# A nanobody against ribosome-binding factor RbfA

The surface of 30S ribosome-binding factor RbfA covered by this nanobody ran from an arginine-bearing helix, across a hydrophobic strand, to a neighbouring loop. All structures and outcomes described here came from computational prediction, and real binding may differ.

Target sequence: MISFRMQRINRELLREISILLQSEIKDERARKAVLIEVDCSRDLSHAKVYYTTLRREDRDEVQKGLEKASKLIRAILGKQMHLRQIPELRFEYDVVEEKARKLEAVLDSIKFTEDERKEGSEKNQ

Starting nanobody: QVQLQESGGGLVQPGGSLRLSCAASGTDFSSYQLGWYRQAPGKERELVASISYGGRANYAESVEGRFTISRDNVKNTLYLQMNSLKPEDTAMYYCRDFINQSWGQGTQVTVSS

Here is the predicted structure of the unmutated complex.
């Protein structure tokens, strides 16, 4: 179960890293990344940063650029964020997760409506 | 929560142009990773363009050189200028705020003679 606090940390990390990639990071490869989601551990030791690219051939170079920039990004976050520690950033390409998220978002809108009805009326089966 | 509303879709002939708009409202638009997706009938939704807070744009191969993404941070509006439209560009177009993970309702673009 992810807490409301962890959801805020994930969103804040996503926002700040996205901004840093465009304002502070000079590696053009890293700047091609489109960040999708951050999943930070509860103890703040590490965070998975999911990203995609507009062009498939850019995947490997973007990964290298992000890894090269990781220490600098972490250092800047440490000066800007009010966290007990800044997690180690692990960048992962999100082709499969993006497709699953699109389908899940559509299903969640339908499921949310059905769940409201089921919770209020269905008790059998 | 950011609320997104697309507009500007329509029917156009091959080679024509359209300009899509996406208005954002509701909350702080400080998230600046925005994008346009499209979904053709029977296909998965695909990212076709993205733009950062600083205006850096990226494009899918299929639209590079024909589409231009831009943003107006004062009006909280995202744009997609689509030129040299082809029948394969026919799709429902959605804007997305990646930071708030929000979608619009979509606007239909149909390219047909």
């Amino acid at each position: 179960m992810i807490s409301f606090r962890m959801q805020r940390i994930n969103r804040e990390l996503l926002r700040e890293i996205s901004i840093l990639l465009q304002s502070e990071i000079k590696d053009e490869r890293a700047r091609k990344a489109v960040l999708i989601e951050v999943d930070c551990s509860r103890d703040l030791s590490h965070a998975k940063v999911y990203y995609t690219t507009l062009r498939r051939e850019d995947r490997d170079e973007v990964q290298k650029g992000l890894e090269k920039a990781s220490k600098l990004i972490r250092a800047i976050l440490g000066k800007q964020m009010h966290l007990r520690q800044i997690p180690e950033l692990r960048f992962e390409y999100d082709v499969v997760e993006e497709k699953a998220r699109k389908l899940e978002a559509v299903l969640d809108s339908i499921k949310f409506t059905e769940d409201e009805r089921k919770e209020g009326s269905e008790k059998n089966q | 929560q950011v609320q997104l509303q697309e507009s500007g879709g329509g029917l156009v002939q091959p080679g024509g142009s359209l300009r899509l708009s996406c208005a954002a409202s509701g909350t702080d638009f400080s998230s600046y990773q925005l994008g346009w997706y499209r979904q053709a009938p029977g296909k998965e939704r695909e990212l076709v363009a993205s733009i950062s807070y600083g205006g850096r744009a990226n494009y899918a191969e299929s639209v590079e050189g024909r589409f231009t993404i831009s943003r107006d941070n004062v009006k909280n509006t995202l744009y997609l200028q689509m030129n040299s439209l082809k029948p394969e560009d026919t799709a429902m177009y959605y804007c997305r705020d990646f930071i708030n993970q929000s979608w619009g309702q979509g606007t239909q673009v149909t390219v047909s003679s």

Residues are numbered sequentially along each chain, with no antibody numbering scheme.

At the start, the binder's CDR3 spanned helix and strand. Its Ile99 lay against target Arg11, Leu14 and Arg15, its Phe98 covered target Val34 and Ile36, and its Gln101 hydrogen-bonded to the Ile36 backbone. Binder Gln33 in CDR1 met target Ser18 and Val34, while binder Ser52 and Arg56 in CDR2 met target Gln22. The target loop carrying Leu54 and Arg55 faced binder Leu47, Asn58, Glu61 and Glu64.

Each trial changed the binder and was compared with the parent, the best design up to that point.

## CDR2 beside the target's Leu54 loop and Gln22

Trial 1 put lysine in place of Tyr59, and predicted affinity fell. The tyrosine had only grazed target Leu54 and Arg55, yet the variant could not be placed with confidence. A positive charge near Arg55 may have been unwelcome, or the ring may have supported the binder's own structure.

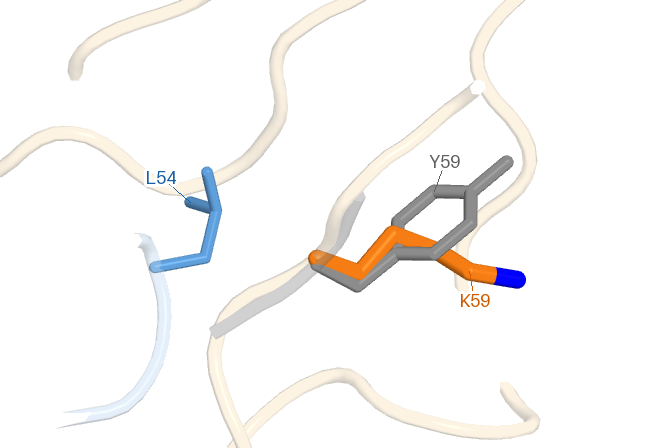
Lysine in place of binder Tyr59 near target Leu54, overlaid on the parent's pose, with the old side chain gray, the new one orange and target residues blue. Here and below, any dashes link polar atoms that lie close in one sampled model; the text goes by what most predictions agree on, which may be fewer bonds.

Trial 2, with isoleucine in place of Asn58, was expected to reduce affinity. The asparagine had rested against target Leu54, and the variant had no reliable pose. Although a hydrophobic residue might seem a natural partner for leucine, this site may have needed a polar tip or a less branched shape.

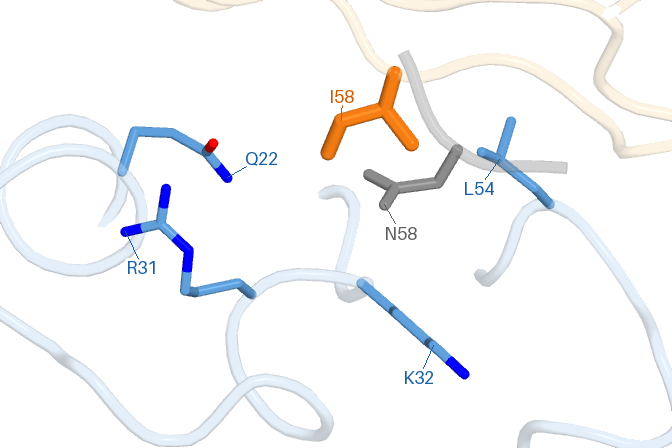
Isoleucine in place of binder Asn58, with target Gln22, Arg31, Lys32 and Leu54.

Trial 3 combined threonine in place of Ser52 with aspartate in place of Gly54. Predicted affinity rose sharply, and this design became the parent. Threonine lay against target Gln22 as serine had, position 54 made no lasting contact with either residue, and binder Glu61 lost its packing on target Arg55. These contacts did not explain the gain. Both changes could have stiffened CDR2, but neither was tested alone.

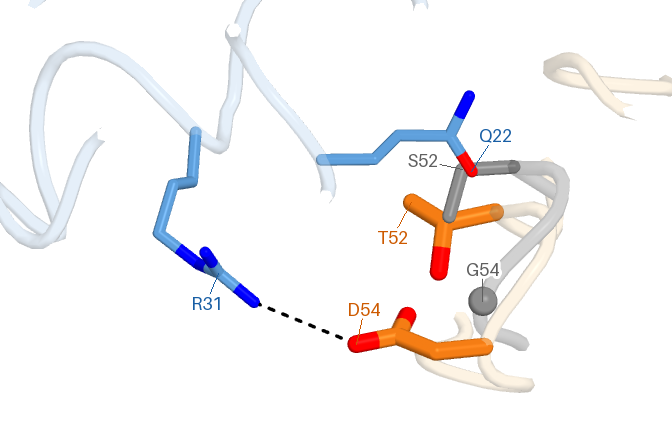
Threonine in place of binder Ser52 and aspartate in place of Gly54, with target Gln22 and Arg31.

## The three CDRs along the target helix

In trial 4, tyrosine in place of Asn100 was predicted to destabilize the complex. The CDR3 asparagine had no consistent partner, whereas the new ring lay against target Arg11. Elsewhere, binder Gln33 lost the hydrogen bond it made in the parent to the backbone of target Ala33. The bulkier residue may have gained its contact by disturbing the fit nearby.

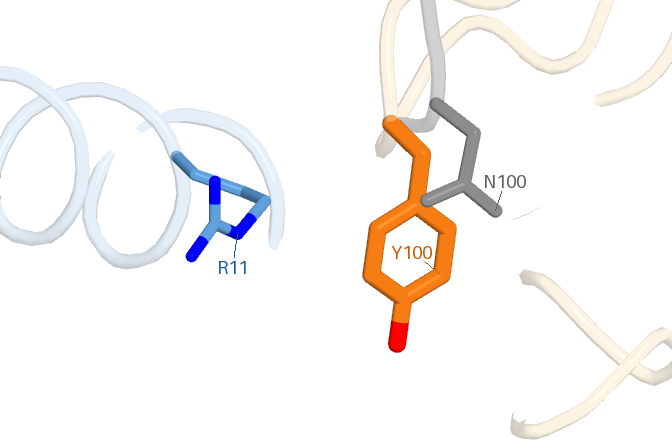
Tyrosine in place of binder Asn100, beside target Arg11.

Trial 5 introduced glutamine in place of Ser31, threonine in place of Tyr53 and glutamine in place of Arg56. Predicted affinity was essentially unchanged, so the parent was retained. Ser31 and Tyr53 had only brushed target Gln22. Now Gln31 hydrogen-bonded to target Arg15, and Thr53 to Gln22, including through the backbone. Position 56 traded a salt bridge with target Glu28, and an uncomfortable closeness to target Arg31, for a hydrogen bond to that arginine. Binder Gln33 again lost its bond to Ala33, so gains and losses may have cancelled.

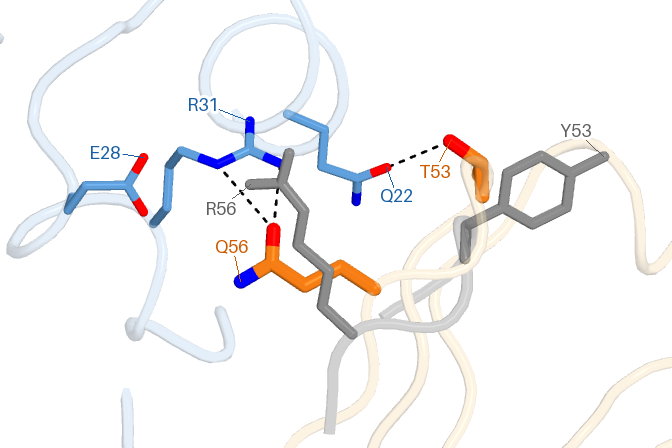
Glutamine in place of binder Arg56 and threonine in place of Tyr53, with target Gln22, Glu28 and Arg31.

Trial 6 placed glutamate in place of Gln33 in CDR1, and predicted affinity fell steeply. The glutamine had hydrogen-bonded to the backbone of target Ala33, and the variant yielded no dependable pose. Glutamate has nearly the same shape but is charged and cannot donate a hydrogen bond, which probably mattered in this parent's arrangement.

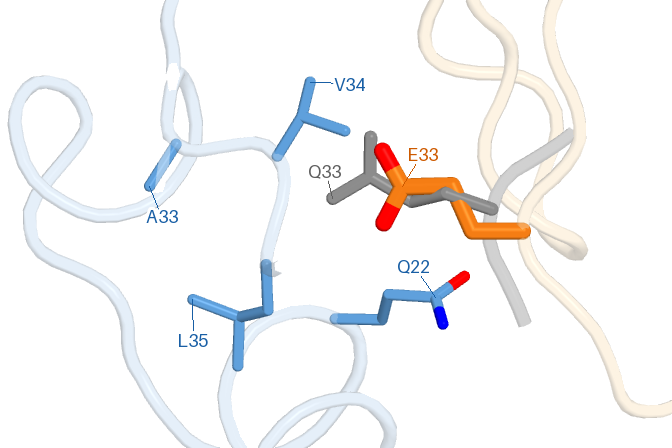
Glutamate in place of binder Gln33, overlaid on the parent's pose, with target Gln22, Ala33, Val34 and Leu35.

Aspartate in place of Gln33, in trial 7, was expected to reduce affinity greatly. The model again could not settle on a complex. Aspartate also lacks a side-chain donor and has less reach, reinforcing the inference that this parent accommodated an acid poorly near the target's Ala33 backbone.

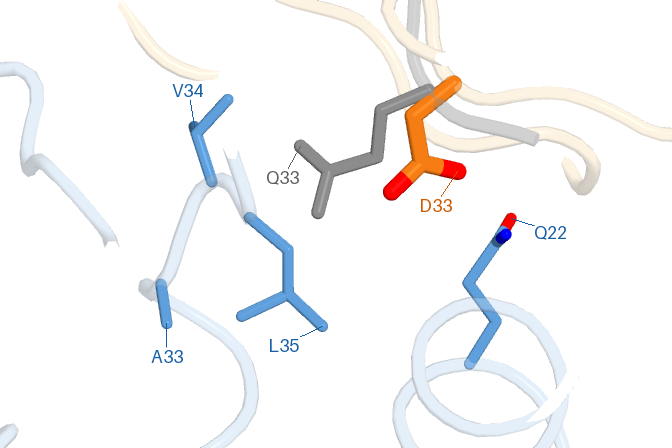
Aspartate in place of binder Gln33, overlaid on the parent's pose, with target Gln22, Ala33, Val34 and Leu35.

Trial 8 tested aspartate in place of Tyr53, which was predicted to destabilize the complex severely. The tyrosine had made only glancing contact with target Gln22, so lost packing hardly accounted for the uncertain pose that followed. A charge close to target Ile19, and directly beside the binder's own Asp54, may have been costly.

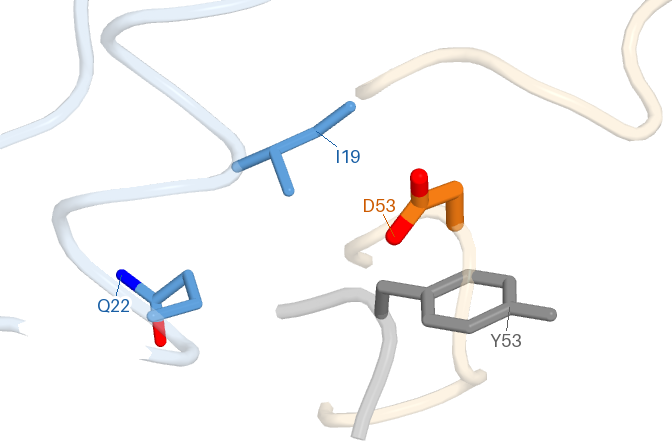
Aspartate in place of binder Tyr53, with target Ile19 and Gln22.

Trial 9 had serine in place of Thr52, arginine in place of Tyr53 and glycine in place of Asp54. The result was a large fall in predicted affinity. In the parent this stretch had met target Gln22, mainly through Thr52, but no trustworthy pose remained. Because two of the changes undid trial 3, the arginine could not be blamed on its own.

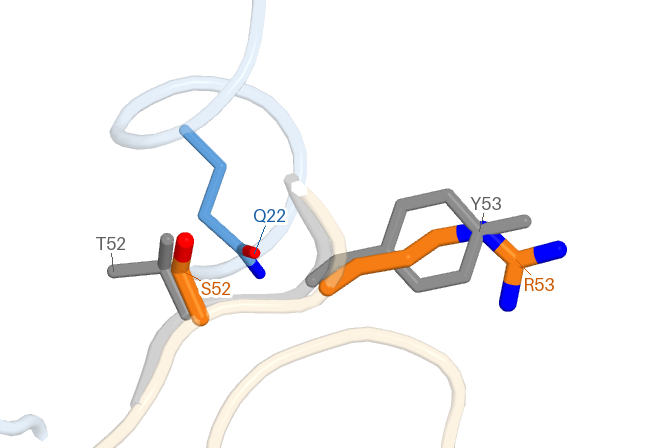
Arginine in place of binder Tyr53 and serine in place of Thr52, overlaid on the parent's pose, with target Gln22.

With arginine in place of Tyr32 in trial 10, predicted affinity dropped heavily. This CDR1 tyrosine had lain across target Arg15, Ser18 and Ile19 and hydrogen-bonded to Arg15. The variant's placement was uncertain. Arginine removed a broad aromatic surface and brought positive charge toward an already basic helix, and either could have contributed.

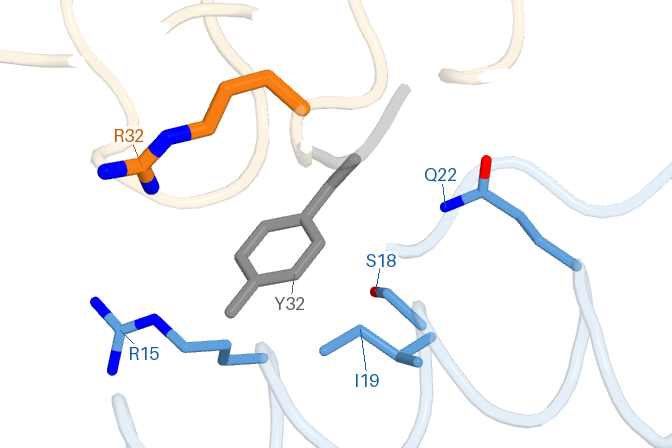
Arginine in place of binder Tyr32, overlaid on the parent's pose, with target Arg15, Ser18, Ile19 and Gln22.

Trial 11 paired phenylalanine in place of Tyr53 with arginine in place of Tyr59, and the pair was expected to reduce affinity. Phe53 found hydrophobic packing on target Ile19, where tyrosine had merely skimmed Gln22. Arg59 kept a faint contact with target Leu54 but none with Arg55, and binder Gln33 lost its backbone hydrogen bond. Trial 1 made the positive charge at 59 a suspect, though the two changes were not separated.

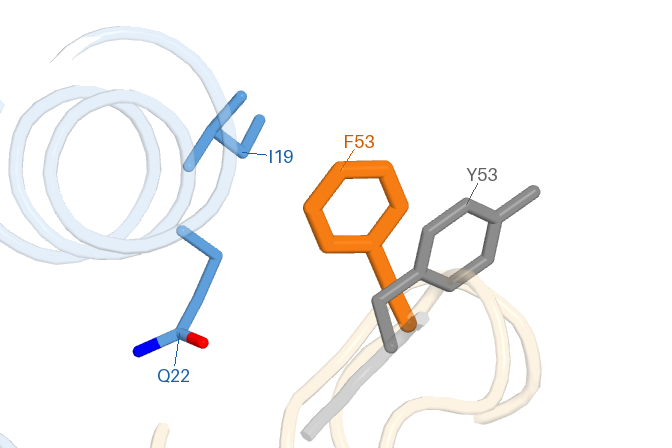
Phenylalanine in place of binder Tyr53, with target Ile19 and Gln22.

## CDR1 and CDR2 around target Lys32 and Val34

Trial 12 brought together glutamate in place of Gln33, leucine in place of Tyr53 and glutamine in place of Asn58. The combination was expected to enhance affinity, and all three changes were carried forward. The binder shifted on the target. Glu33 lay against target Val34 instead of bonding to Ala33, and Leu53 had no persistent contact. Gln58, one carbon longer than asparagine, kept the packing on target Leu54 while also lying against target Lys32 and hydrogen-bonding to its backbone.

That extra reach was a plausible source of the gain, but it was not isolated. The same glutamate had caused a large predicted loss in trial 6, so its effect evidently depended on the accompanying changes.

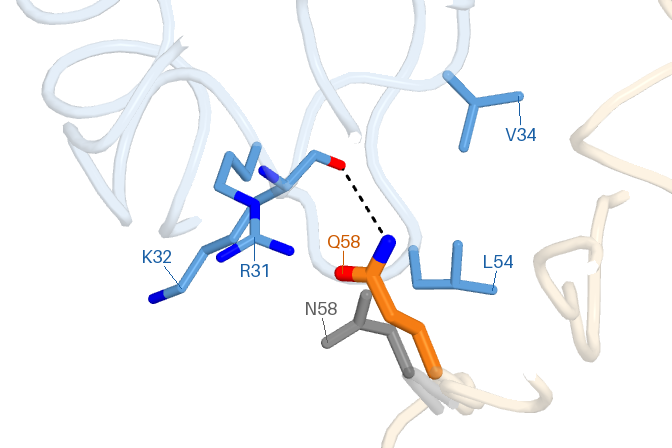
Glutamine in place of binder Asn58, with target Arg31, Lys32, Val34 and Leu54.

Trial 13 used arginine in place of Tyr32 and alanine in place of Ser50, and the complex was predicted to be far less stable. Tyr32 had packed against target Ile19, whereas arginine held no regular contact. Position 50 remained at the fringe of target Val34 and Leu54, and binder Glu33 gained a hydrogen bond to target Gln22. Together with trial 10, this pointed to the lost ring as the likelier cause.

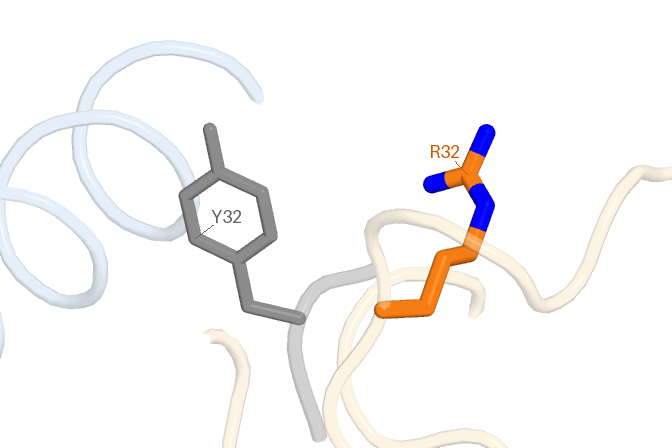
Arginine in place of binder Tyr32, with the parent overlaid on the new pose and no target residue near enough to draw.

In trial 14, serine in place of Thr52 and asparagine in place of Gln58 sent predicted affinity down sharply. Serine made only slight contact with target Gln22. Asparagine still met target Leu54 but lost both interactions with Lys32. The binder moved, and its Glu33 came off target Val34. Each change removed just one carbon, suggesting that close fit mattered at one or both positions.

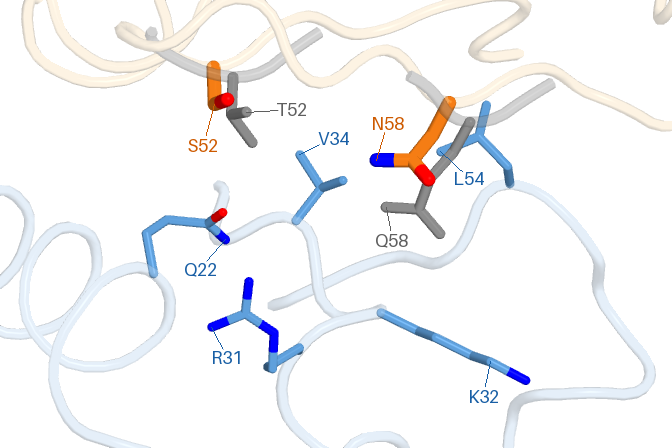
Asparagine in place of binder Gln58 and serine in place of Thr52, with target Gln22, Arg31, Lys32, Val34 and Leu54.

## The target strand and the helix beside it

Trial 15 combined lysine in place of Tyr59 with valine in place of Phe98, and a large reduction in affinity was expected. Phe98 had covered target Val34 and Ile36, while Tyr59 had lightly touched the Leu54 loop. No convincing pose emerged. Valine was probably too small to span both strand residues, but the lysine had already been unfavorable alone.

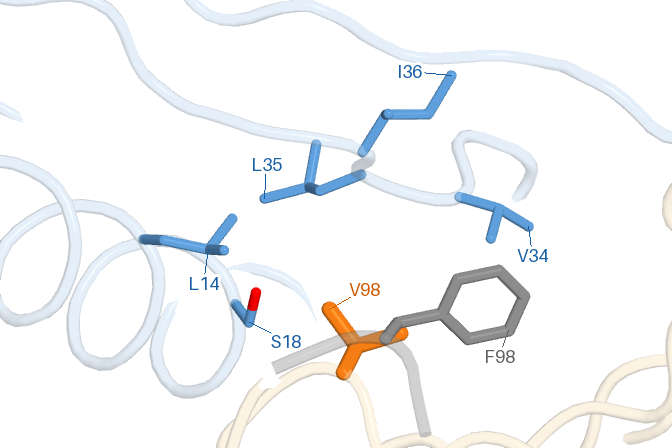
Valine in place of binder Phe98, with target Leu14, Ser18, Val34, Leu35 and Ile36.

Trial 16 put glutamate in place of Phe29 in CDR1. Predicted affinity rose, making this design the parent. Neither residue had a sustained contact with the target, but the pose changed. Binder Tyr32 gained packing on target Ser18 and Gln22, while binder Glu33 lost its packing on Val34. The benefit therefore appeared indirect, perhaps from a reshaped CDR1 or from added negative charge toward a basic surface.

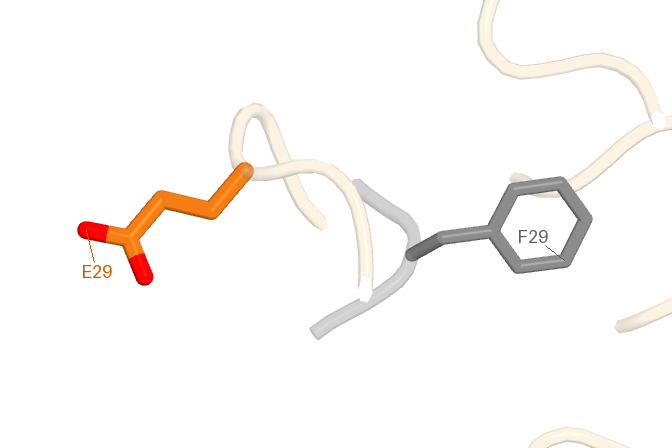
Glutamate in place of binder Phe29, with the parent overlaid on the new pose and no target residue near enough to draw.

Trial 17, with leucine in place of Phe98 and glutamate in place of Asn100, was predicted to destabilize the complex strongly. Leucine reached target Val34 but no longer Ile36. Position 100 exchanged the hydrogen bond it made in this parent to target Arg11 for a salt bridge with Arg15. Binder Tyr32 also left target Ser18, and binder Arg56 lost its hydrogen bond to target Gln22. The new charge pair apparently could not offset these losses.

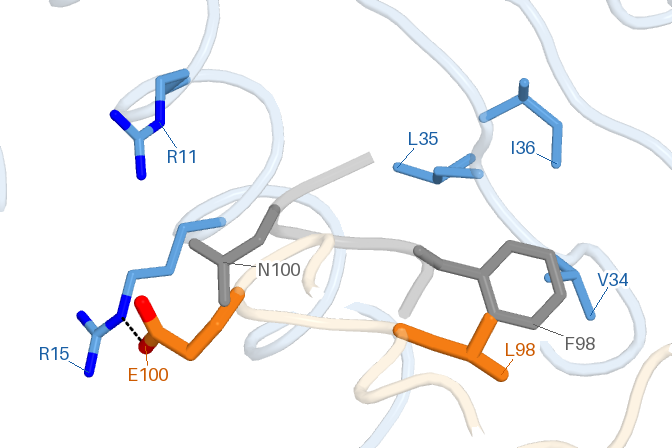
Leucine in place of binder Phe98 and glutamate in place of Asn100, with target Arg11, Arg15, Val34, Leu35 and Ile36.

Trial 18 introduced asparagine in place of Thr52, tyrosine in place of Gln58 and alanine in place of Gln101. Predicted affinity fell a long way. The model could not position this variant reliably. Thr52 had been only marginally in contact with target Gln22, but Gln58 had bonded to the target's Lys32 backbone, and Gln101 had bonded to the Ile36 backbone while resting on Leu14. Removing both amides was a likely cause, though their shares were unknown.

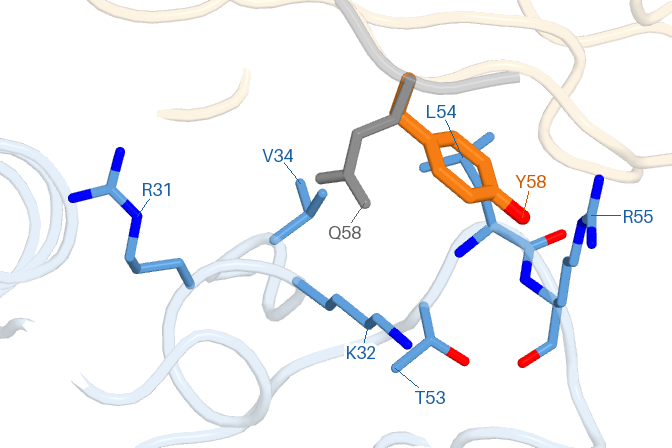
Tyrosine in place of binder Gln58, overlaid on the parent's pose, with target Arg31, Lys32, Val34, Thr53, Leu54 and Arg55.

Trial 19 had tryptophan in place of Glu33, asparagine in place of Thr52 and lysine in place of Arg96. These changes were expected to reduce affinity substantially. Trp33 packed against target Ser18, Gln22 and Val34, and Asn52 packed and hydrogen-bonded at Gln22, where the old residues had made only light contacts. However, binder Tyr32 lost Ser18 and Gln22, and binder Arg56 lost its bond to Gln22. Lys96 sat near the like charge of target Arg101, whereas Arg96 had grazed target Ile36. The new side chains may have displaced better contacts.

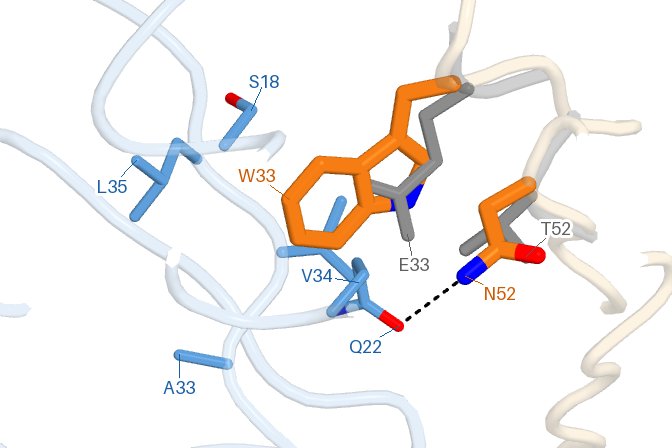
Tryptophan in place of binder Glu33 and asparagine in place of Thr52, with target Ser18, Gln22, Ala33, Val34 and Leu35.

## The interface as a whole

The best design came from trial 16. It carried Glu29, Glu33, Thr52, Leu53, Asp54 and Gln58, had a confidently modelled interface, and was predicted to bind far more strongly than the starting nanobody.

Final nanobody: QVQLQESGGGLVQPGGSLRLSCAASGTDESSYELGWYRQAPGKERELVASITLDGRAQYAESVEGRFTISRDNVKNTLYLQMNSLKPEDTAMYYCRDFINQSWGQGTQVTVSS

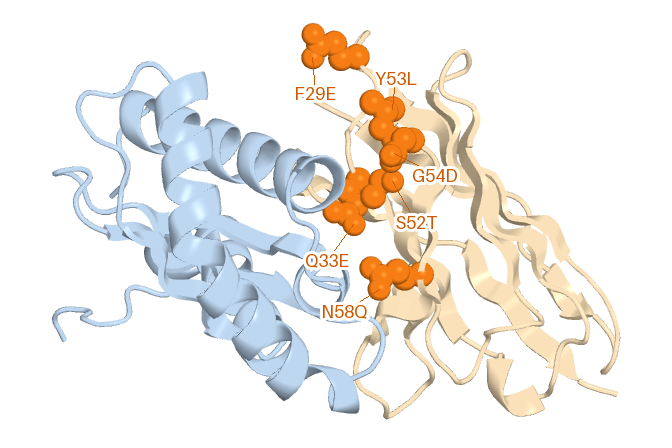
The whole final complex, with the target pale blue, the binder pale orange and side chains that differ from the start shown as orange spheres.

The predictions favored aromatic cover on two parts of this target: binder Tyr32 on helix residues Ser18, Ile19 and Gln22, and binder Phe98 across strand residues Val34 and Ile36. They also favored glutamines able to reach the target backbone, with binder Gln58 bonding at Lys32 and binder Gln101 at Ile36. The evidence for positions 98 and 101, and for the advantage of glutamine at 58, came from combined changes.

Around these, the best model had binder Ile99 against target Arg15, a small polar Asn100 at target Arg11, Arg56 bonded to target Gln22, and Leu47 and Glu61 against the target's Leu54 and Arg55. The predictions also preferred threonine at binder position 52, tested only alongside other changes, and glutamate over phenylalanine at 29.

Among binder changes, the predictions argued against positive charge at 32 or 59, aspartate at 53, isoleucine at 58, tyrosine at 100 and smaller side chains at 98. An acid at 33 was tolerated only as glutamate alongside Leu53 and Gln58. Overall, they favored preserving the aromatic packing and backbone hydrogen bonds over adding contacts that disturbed them.